Interviewer: The starting design is a 65-residue minibinder against a Rho family GTPase from Entamoeba.

Target: MTKKESISQINIVVLGDSKAGKTALLITYRDGKFPRDYIPIMFDGVELDKTYREKEYHVVIKDCSGMEDYECLRKSLYMDANFFVICYSIDKPDSLKRVESTWVPEIQHQNSNAPIILVGTKKDLRKKKNRQETIEEEEGYDVARRIKNGFYTEISALNEEGITELFNGVFEMFRAQEKPKKNKKEKCIIC

Starting binder: SREREERDLEAVLAFAPWFRRQLAYNYGGGSDAVPLSPEMEEVAEFLQAEFERARRELAELRRQQ

Computed backbone of the complex, before any changes:
Amino acid sequence: MTKKESISQINIVVLGDSKAGKTALLITYRDGKFPRDYIPIMFDGVELDKTYREKEYHVVIKDCSGMEDYECLRKSLYMDANFFVICYSIDKPDSLKRVESTWVPEIQHQNSNAPIILVGTKKDLRKKKNRQETIEEEEGYDVARRIKNGFYTEISALNEEGITELFNGVFEMFRAQEKPKKNKKEKCIIC
Amino acid sequence: SREREERDLEAVLAFAPWFRRQLAYNYGGGSDAVPLSPEMEEVAEFLQAEFERARRELAELRRQQ
């Protein structure tokens, strides 16, 4: 009996302000449900195996936002990343400003080619009566289009919305990046 | 199995509108928009072909019911 394919590893670095919803996103992705209790302050991340389209992936996600004192480790993780996910909270305009002033420059100094997915978190807050304090989706797209290989999506960890789509997008882009050349037809004789 | 194949095709097709919105925004951006790298343009071309194939295959599976 042969094992299916060798397991591919996908390295993801998550960045964003401490209140930008990174930990809730990661826990909800790992557990399939929103954490109802206290959400801890975390820089660790998650590591899990996923099957997508009949292939198995080892997904390694590291939250690098609090690694000020670990420059060598942070640098190594950035250089090895296949994807970056930058979170901002749609109710905190300064968290979006720091995407361009802090997070994107840090990433692209170390890794200028990997896709950067900008994630507007807490989109459930747009449905609240006090909606005047939220960033509109169009503004998030405007920021993402200024980022080399930038993409944009929005999520609500509370409502468990958008997280599956985000990671399916990661799987599809990763799969497309690893697609080899078409080589099966080199021996077609006189078909 | 057929059920698993259908779920995989549905997952691909659920992703397509999301990815097309990203491309439309980047492609239609103003002078401050940053174009995709050549490598990501190849990814985008591959994915567009994958979406068309998945649409066709799902329709065929559903006709065989």

How does it sit?

Designer: Every structure and binding outcome we discuss is computed, not measured. The binder has two helices joined by a loop. On the first helix, Phe15 lies against target Gly169 and Glu172, Phe19 meets target Phe151 and Met173, and Gln22 hydrogen-bonds to the backbone of target Tyr152. The loop follows the target from Arg145 to Asn149. The second helix covers target Ala176, and its Glu50 forms salt bridges with target Arg53 and Arg175.

Interviewer: Suppose the binder gets Q22K and E50D. What happens to binding?

Designer: Predicted binding stays about the same. Lys22 trades the bond to target Tyr152 for bonds to the backbone of target Ala144 and Gly150. Asp50 keeps both salt bridges but sits near the like charge of target Glu172. These exchanges may roughly balance, and the start remains the working design.

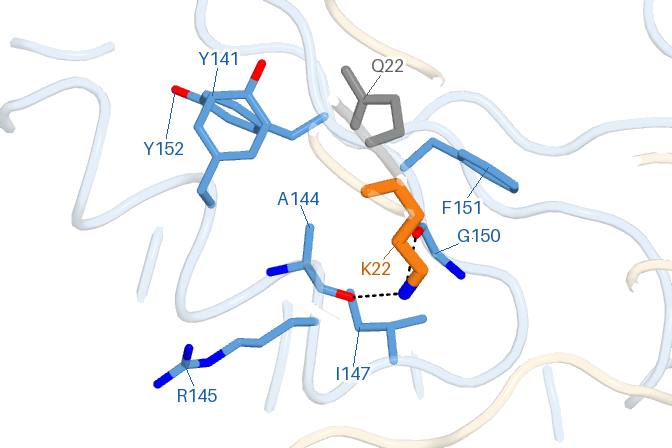
Q22K near target Ala144, Gly150 and Tyr152, with the old side chain gray, the new one orange and target residues blue. The close-ups each come from a single predicted structure, whose polar contacts are dashed; the discussion ignores those that don't recur across predictions.

Interviewer: What is the expected affinity change for the V34E, E50F mutant?

Designer: A decrease. In the loop, Glu34 keeps valine's backbone hydrogen bond to target Arg145. Phe50 rests against target Arg53 and Ile189 but gives up both salt bridges. A ring may be a poor substitute for a polar group there, though either mutation could be responsible.

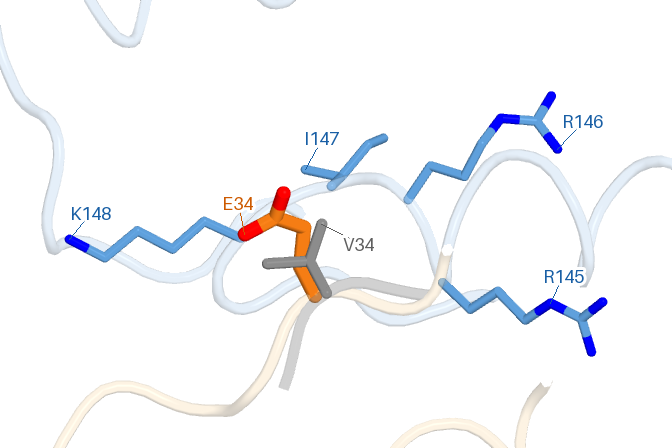
V34E beside target Arg145, Arg146, Ile147 and Lys148.

Interviewer: Is A11S with Q22V likely to strengthen binding?

Designer: No, it is predicted to be about neutral. On the first helix, Ser11 meets target Tyr52, which alanine only grazed. Val22 loses the bond to target Tyr152 and lies against target Tyr141 and Phe151, so nonpolar contact may compensate. Neither mutation is kept.

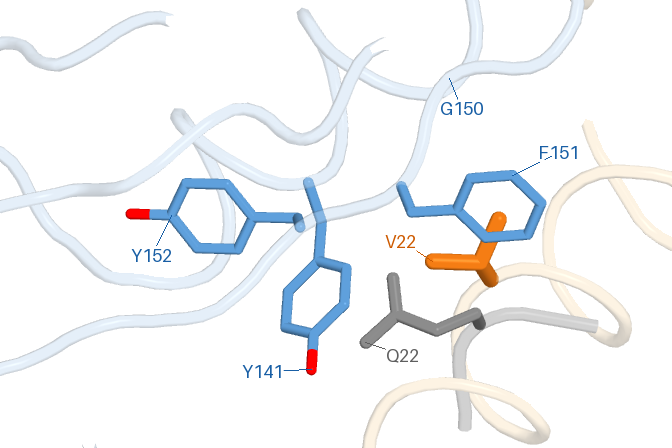
Q22V among target Tyr141, Phe151 and Tyr152.

Interviewer: Could A11L and E50Q give the binder a tighter hold?

Designer: Yes, a far tighter predicted hold, and this becomes the working design. Leu11 reaches target Arg53, plausibly filling space that alanine left empty. Gln50 replaces the salt bridges with hydrogen bonds to target Arg53 and Glu172. A neutral amide may suit this patch of mixed charges, but the two mutations cannot be credited separately.

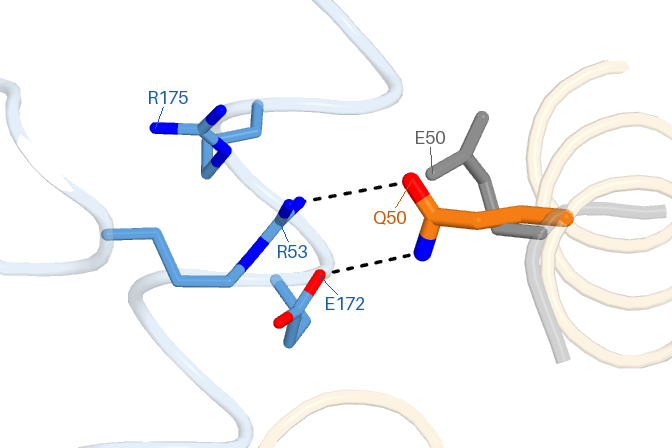
E50Q with target Arg53, Glu172 and Arg175.

Interviewer: What happens to binding if Q22N and G30N go in?

Designer: Predicted binding increases, and both carry forward. Asn22 keeps the contact with target Phe151 and the bond to target Tyr152, using a shorter side chain that may be easier to hold in place. In the loop, Asn30 touches target Arg145, where glycine had no steady partner. Either could contribute.

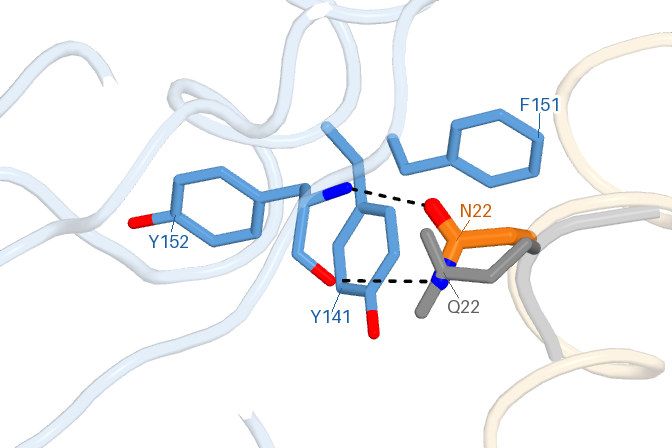
Q22N beside target Tyr141, Phe151 and Tyr152.

Interviewer: How is affinity expected to change with N22I and S37D?

Designer: A large decrease. Ile22 contacts target Tyr141 and Phe151, but its side chain cannot hydrogen-bond to target Tyr152. In the loop, Asp37 keeps serine's bonds to target Asn149 and adds contact with target Lys148. The lost bond may matter, yet the earlier valine mutant lost it without a net penalty, so that is at most a partial explanation.

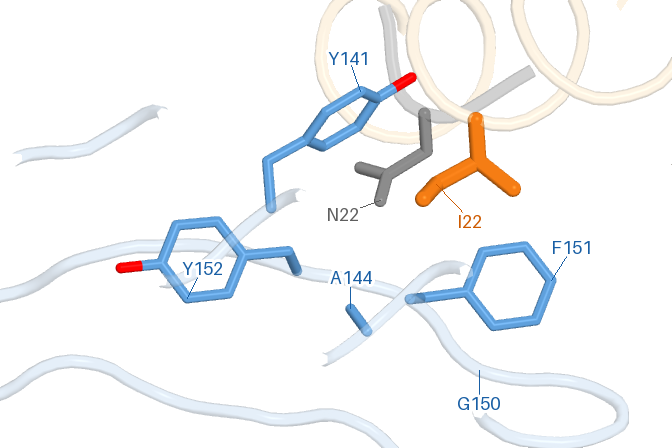
N22I among target Tyr141, Phe151 and Tyr152.

Interviewer: Are D8A and F15H likely to strengthen binding?

Designer: No, they are predicted to weaken it greatly. On the first helix, Ala8 escapes the like charge of target Glu54, but leaves target Arg53 for target Ile190. His15 still touches target Glu172 while losing target Gly169. Glycine leaves a flat surface that phenylalanine may cover better than a smaller, more polar ring.

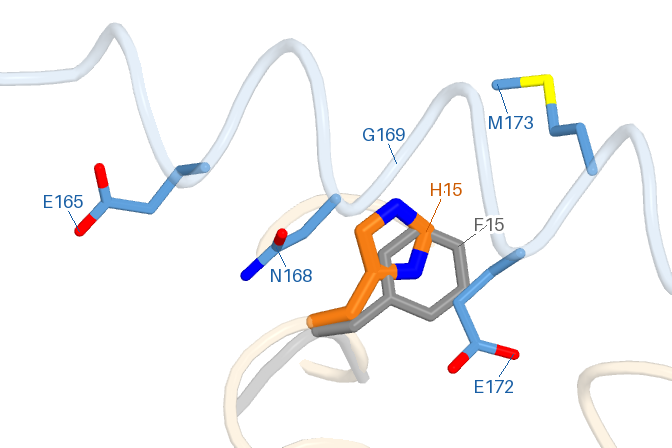
F15H near target Gly169 and Glu172.

Interviewer: Could R21M with L47I tighten the hold?

Designer: No, the modelled hold is looser. Arg21, on the first helix, makes a salt bridge with target Glu137 and both leans on and hydrogen-bonds to target Tyr141. Met21 has only a backbone bond to that tyrosine. On the second helix, Ile47 touches target Ala176 just as leucine does, so losing arginine seems the likelier cause.

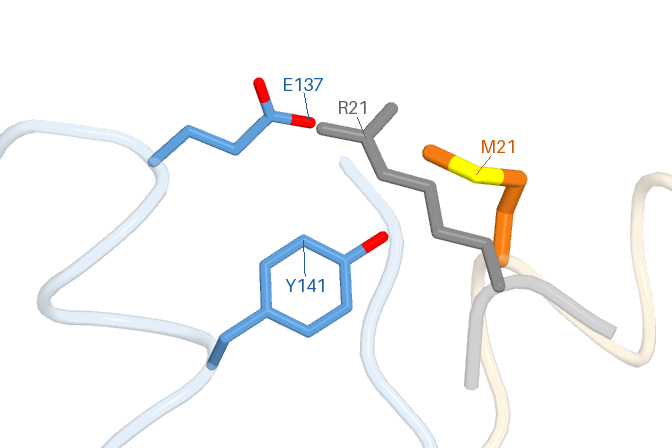
R21M with target Glu137 and Tyr141.

Interviewer: Say L11S and Y25F are introduced. What does binding do?

Designer: It is predicted to decrease. Ser11 retains target Tyr52 but falls short of target Arg53, which leucine reaches. Farther along that helix, Phe25 rests on target Tyr141 as tyrosine does. This fits a benefit from leucine's bulk, although the missing tyrosine hydroxyl could also count.

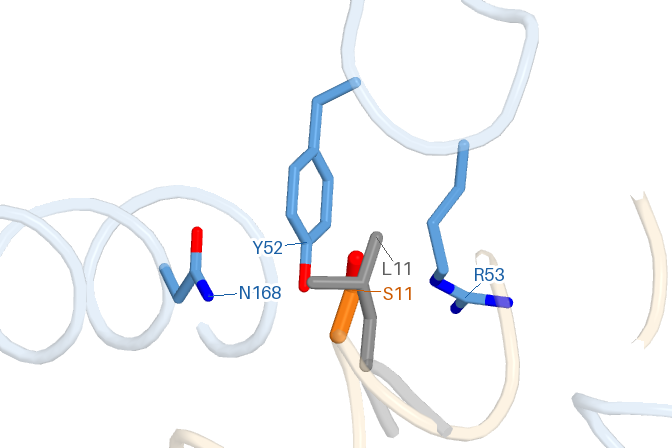
L11S beside target Tyr52 and Arg53.

Interviewer: What affinity change is expected for F19L with F46M?

Designer: A decrease. Leu19 only brushes target Phe151, whereas phenylalanine sits against both it and target Met173. On the second helix, Met46 keeps target Ala176 and Lys179 and adds target Pro180. I suspect the smaller residue at binder position 19 leaves the hydrophobic centre underfilled.

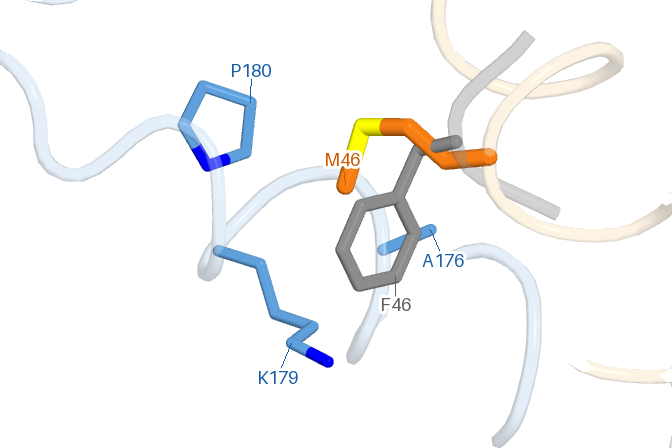
F46M near target Ala176, Lys179 and Pro180.

Interviewer: Is the F19Y, S37T mutant likely to bind more strongly?

Designer: No, the prediction is weaker binding. Tyr19 keeps phenylalanine's partners, and Thr37 keeps the bonds to target Asn149 while also touching target Lys148. The contacts don't explain the drop. A hydroxyl in nonpolar surroundings might be costly, as might a branched side chain in the loop.

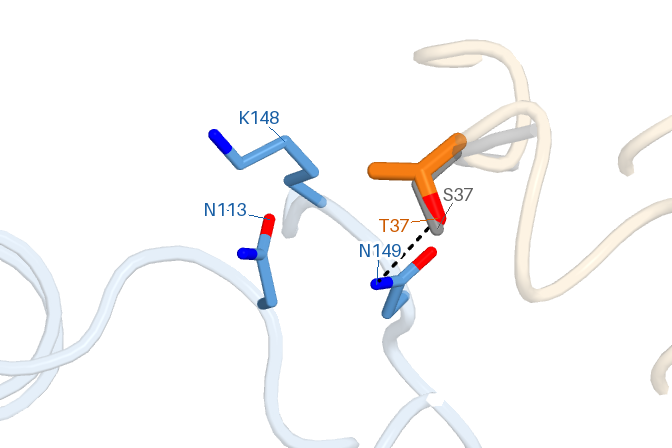
S37T beside target Lys148 and Asn149.

Interviewer: Could N26Q and D32A give a tighter hold?

Designer: No, the predicted hold stays similar, and the working design stands. In that design, Asn26 on the first helix only skims target Arg145 and Gly150, and Gln26 finds no lasting partner. Loop residue 32 hardly meets target Arg145 and Arg146 as either aspartate or alanine, so there may be little to lose here.

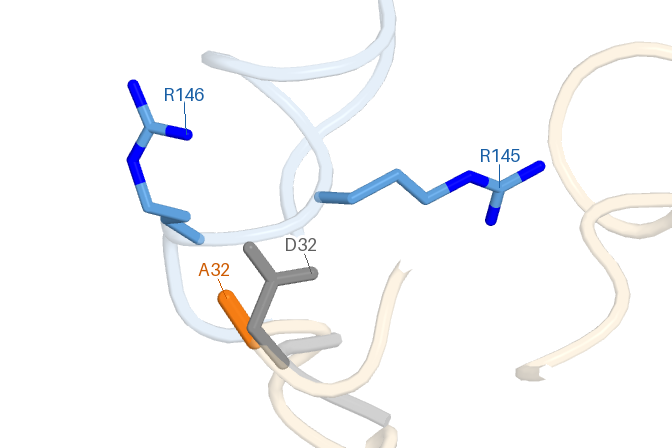
D32A near target Arg145 and Arg146.

Interviewer: What happens to binding with R4E and N30G?

Designer: Predicted binding increases, making this the working design. The direct contacts don't explain why. Glu4, early in the first helix, still touches target Glu54, now with a like charge, and the restored Gly30 has little contact with target Arg145. Elsewhere, binder Trp18 moves its hydrogen bond from target Thr153 to the backbone of target Tyr152, and binder Asn22 gains contact with target Tyr141, so the helix may settle differently.

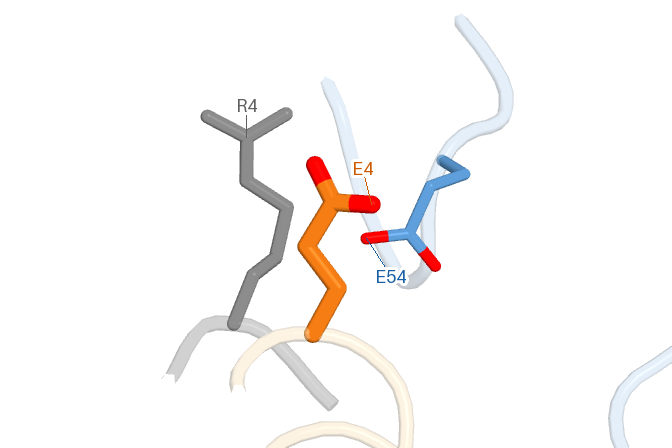
R4E beside target Glu54.

Interviewer: What is the expected affinity change for L11M with N26W?

Designer: A large decrease. Met11 keeps leucine's contacts with target Tyr52 and Arg53. Trp26, replacing a scarcely engaged asparagine, meets target Arg145, Gly150 and Phe151 and bonds to that glycine's backbone. Those gains don't account for the result. Tryptophan's bulk or methionine's flexibility might carry a cost.

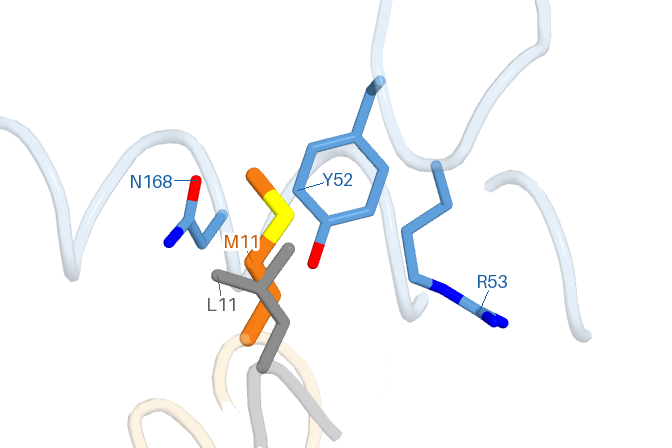
L11M with target Tyr52 and Arg53.

Interviewer: Are A33D and V34L likely to strengthen binding?

Designer: No, they are expected to weaken it. Asp33 loses alanine's contact with target Arg145. Leu34 loses valine's backbone bond to that arginine and only grazes target Lys148. Binder Asp32, which forms a salt bridge with target Arg145 in the current working design, loses that too. The loop appears to loosen, despite the added acid near a basic patch.

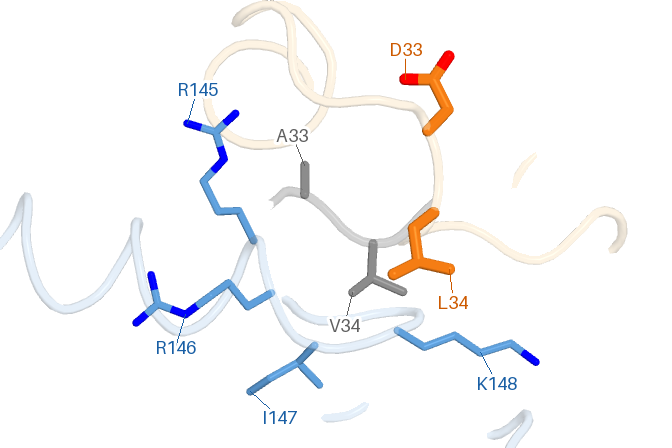
V34L and A33D along target Arg145, Arg146 and Lys148.

Interviewer: Could N22Y with D32Q tighten the hold?

Designer: No, the computed hold is far looser. Tyr22 keeps target Phe151 but loses target Tyr141 and the bond to target Tyr152. Gln32 gives up salt bridges with target Arg145 and Arg146. Binder Leu11 and Phe19 also lose contacts, suggesting the large ring may displace the helix, though neither mutation is tested alone.

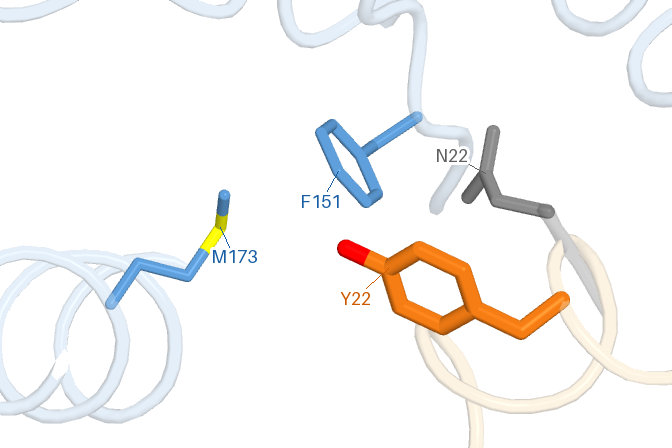
N22Y near target Phe151 and Met173, with the old binder laid onto the new pose.

Interviewer: Which design comes out best overall?

Designer: The one carrying R4E, A11L, Q22N and E50Q, with position 30 back to glycine. It is predicted to bind far better than the start, and its interface is modelled with confidence.

Final binder: SREEEERDLELVLAFAPWFRRNLAYNYGGGSDAVPLSPEMEEVAEFLQAQFERARRELAELRRQQ

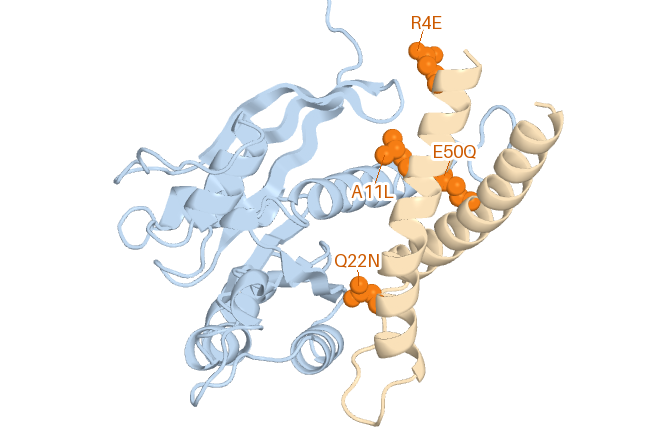
The final complex, with the target pale blue, the binder pale orange and side chains that differ from the start as orange spheres.

Interviewer: What does this target want from a binder?

Designer: Since the mutations came in pairs, single-position preferences are inferences. The predictions favor an aromatic centre, with binder Phe15 over target Gly169 and binder Trp18 and Phe19 against target Phe151 and Met173. Around it, they favor leucine at binder position 11 against target Tyr52 and Arg53, arginine at 21 by target Tyr141, a short amide at 22 for the backbone of target Tyr152, and a neutral amide at 50 for target Glu172. In the loop, binder Asp32, Ala33, Val34 and Ser37 hold the target's stretch from Arg145 to Asn149.

The predictions disfavor mutants that shrink the central phenylalanines or make them polar, put isoleucine or tyrosine at binder position 22 or tryptophan at 26, or pull the loop off target Arg145. Extra contacts or seemingly complementary charges alone do not ensure better predicted binding.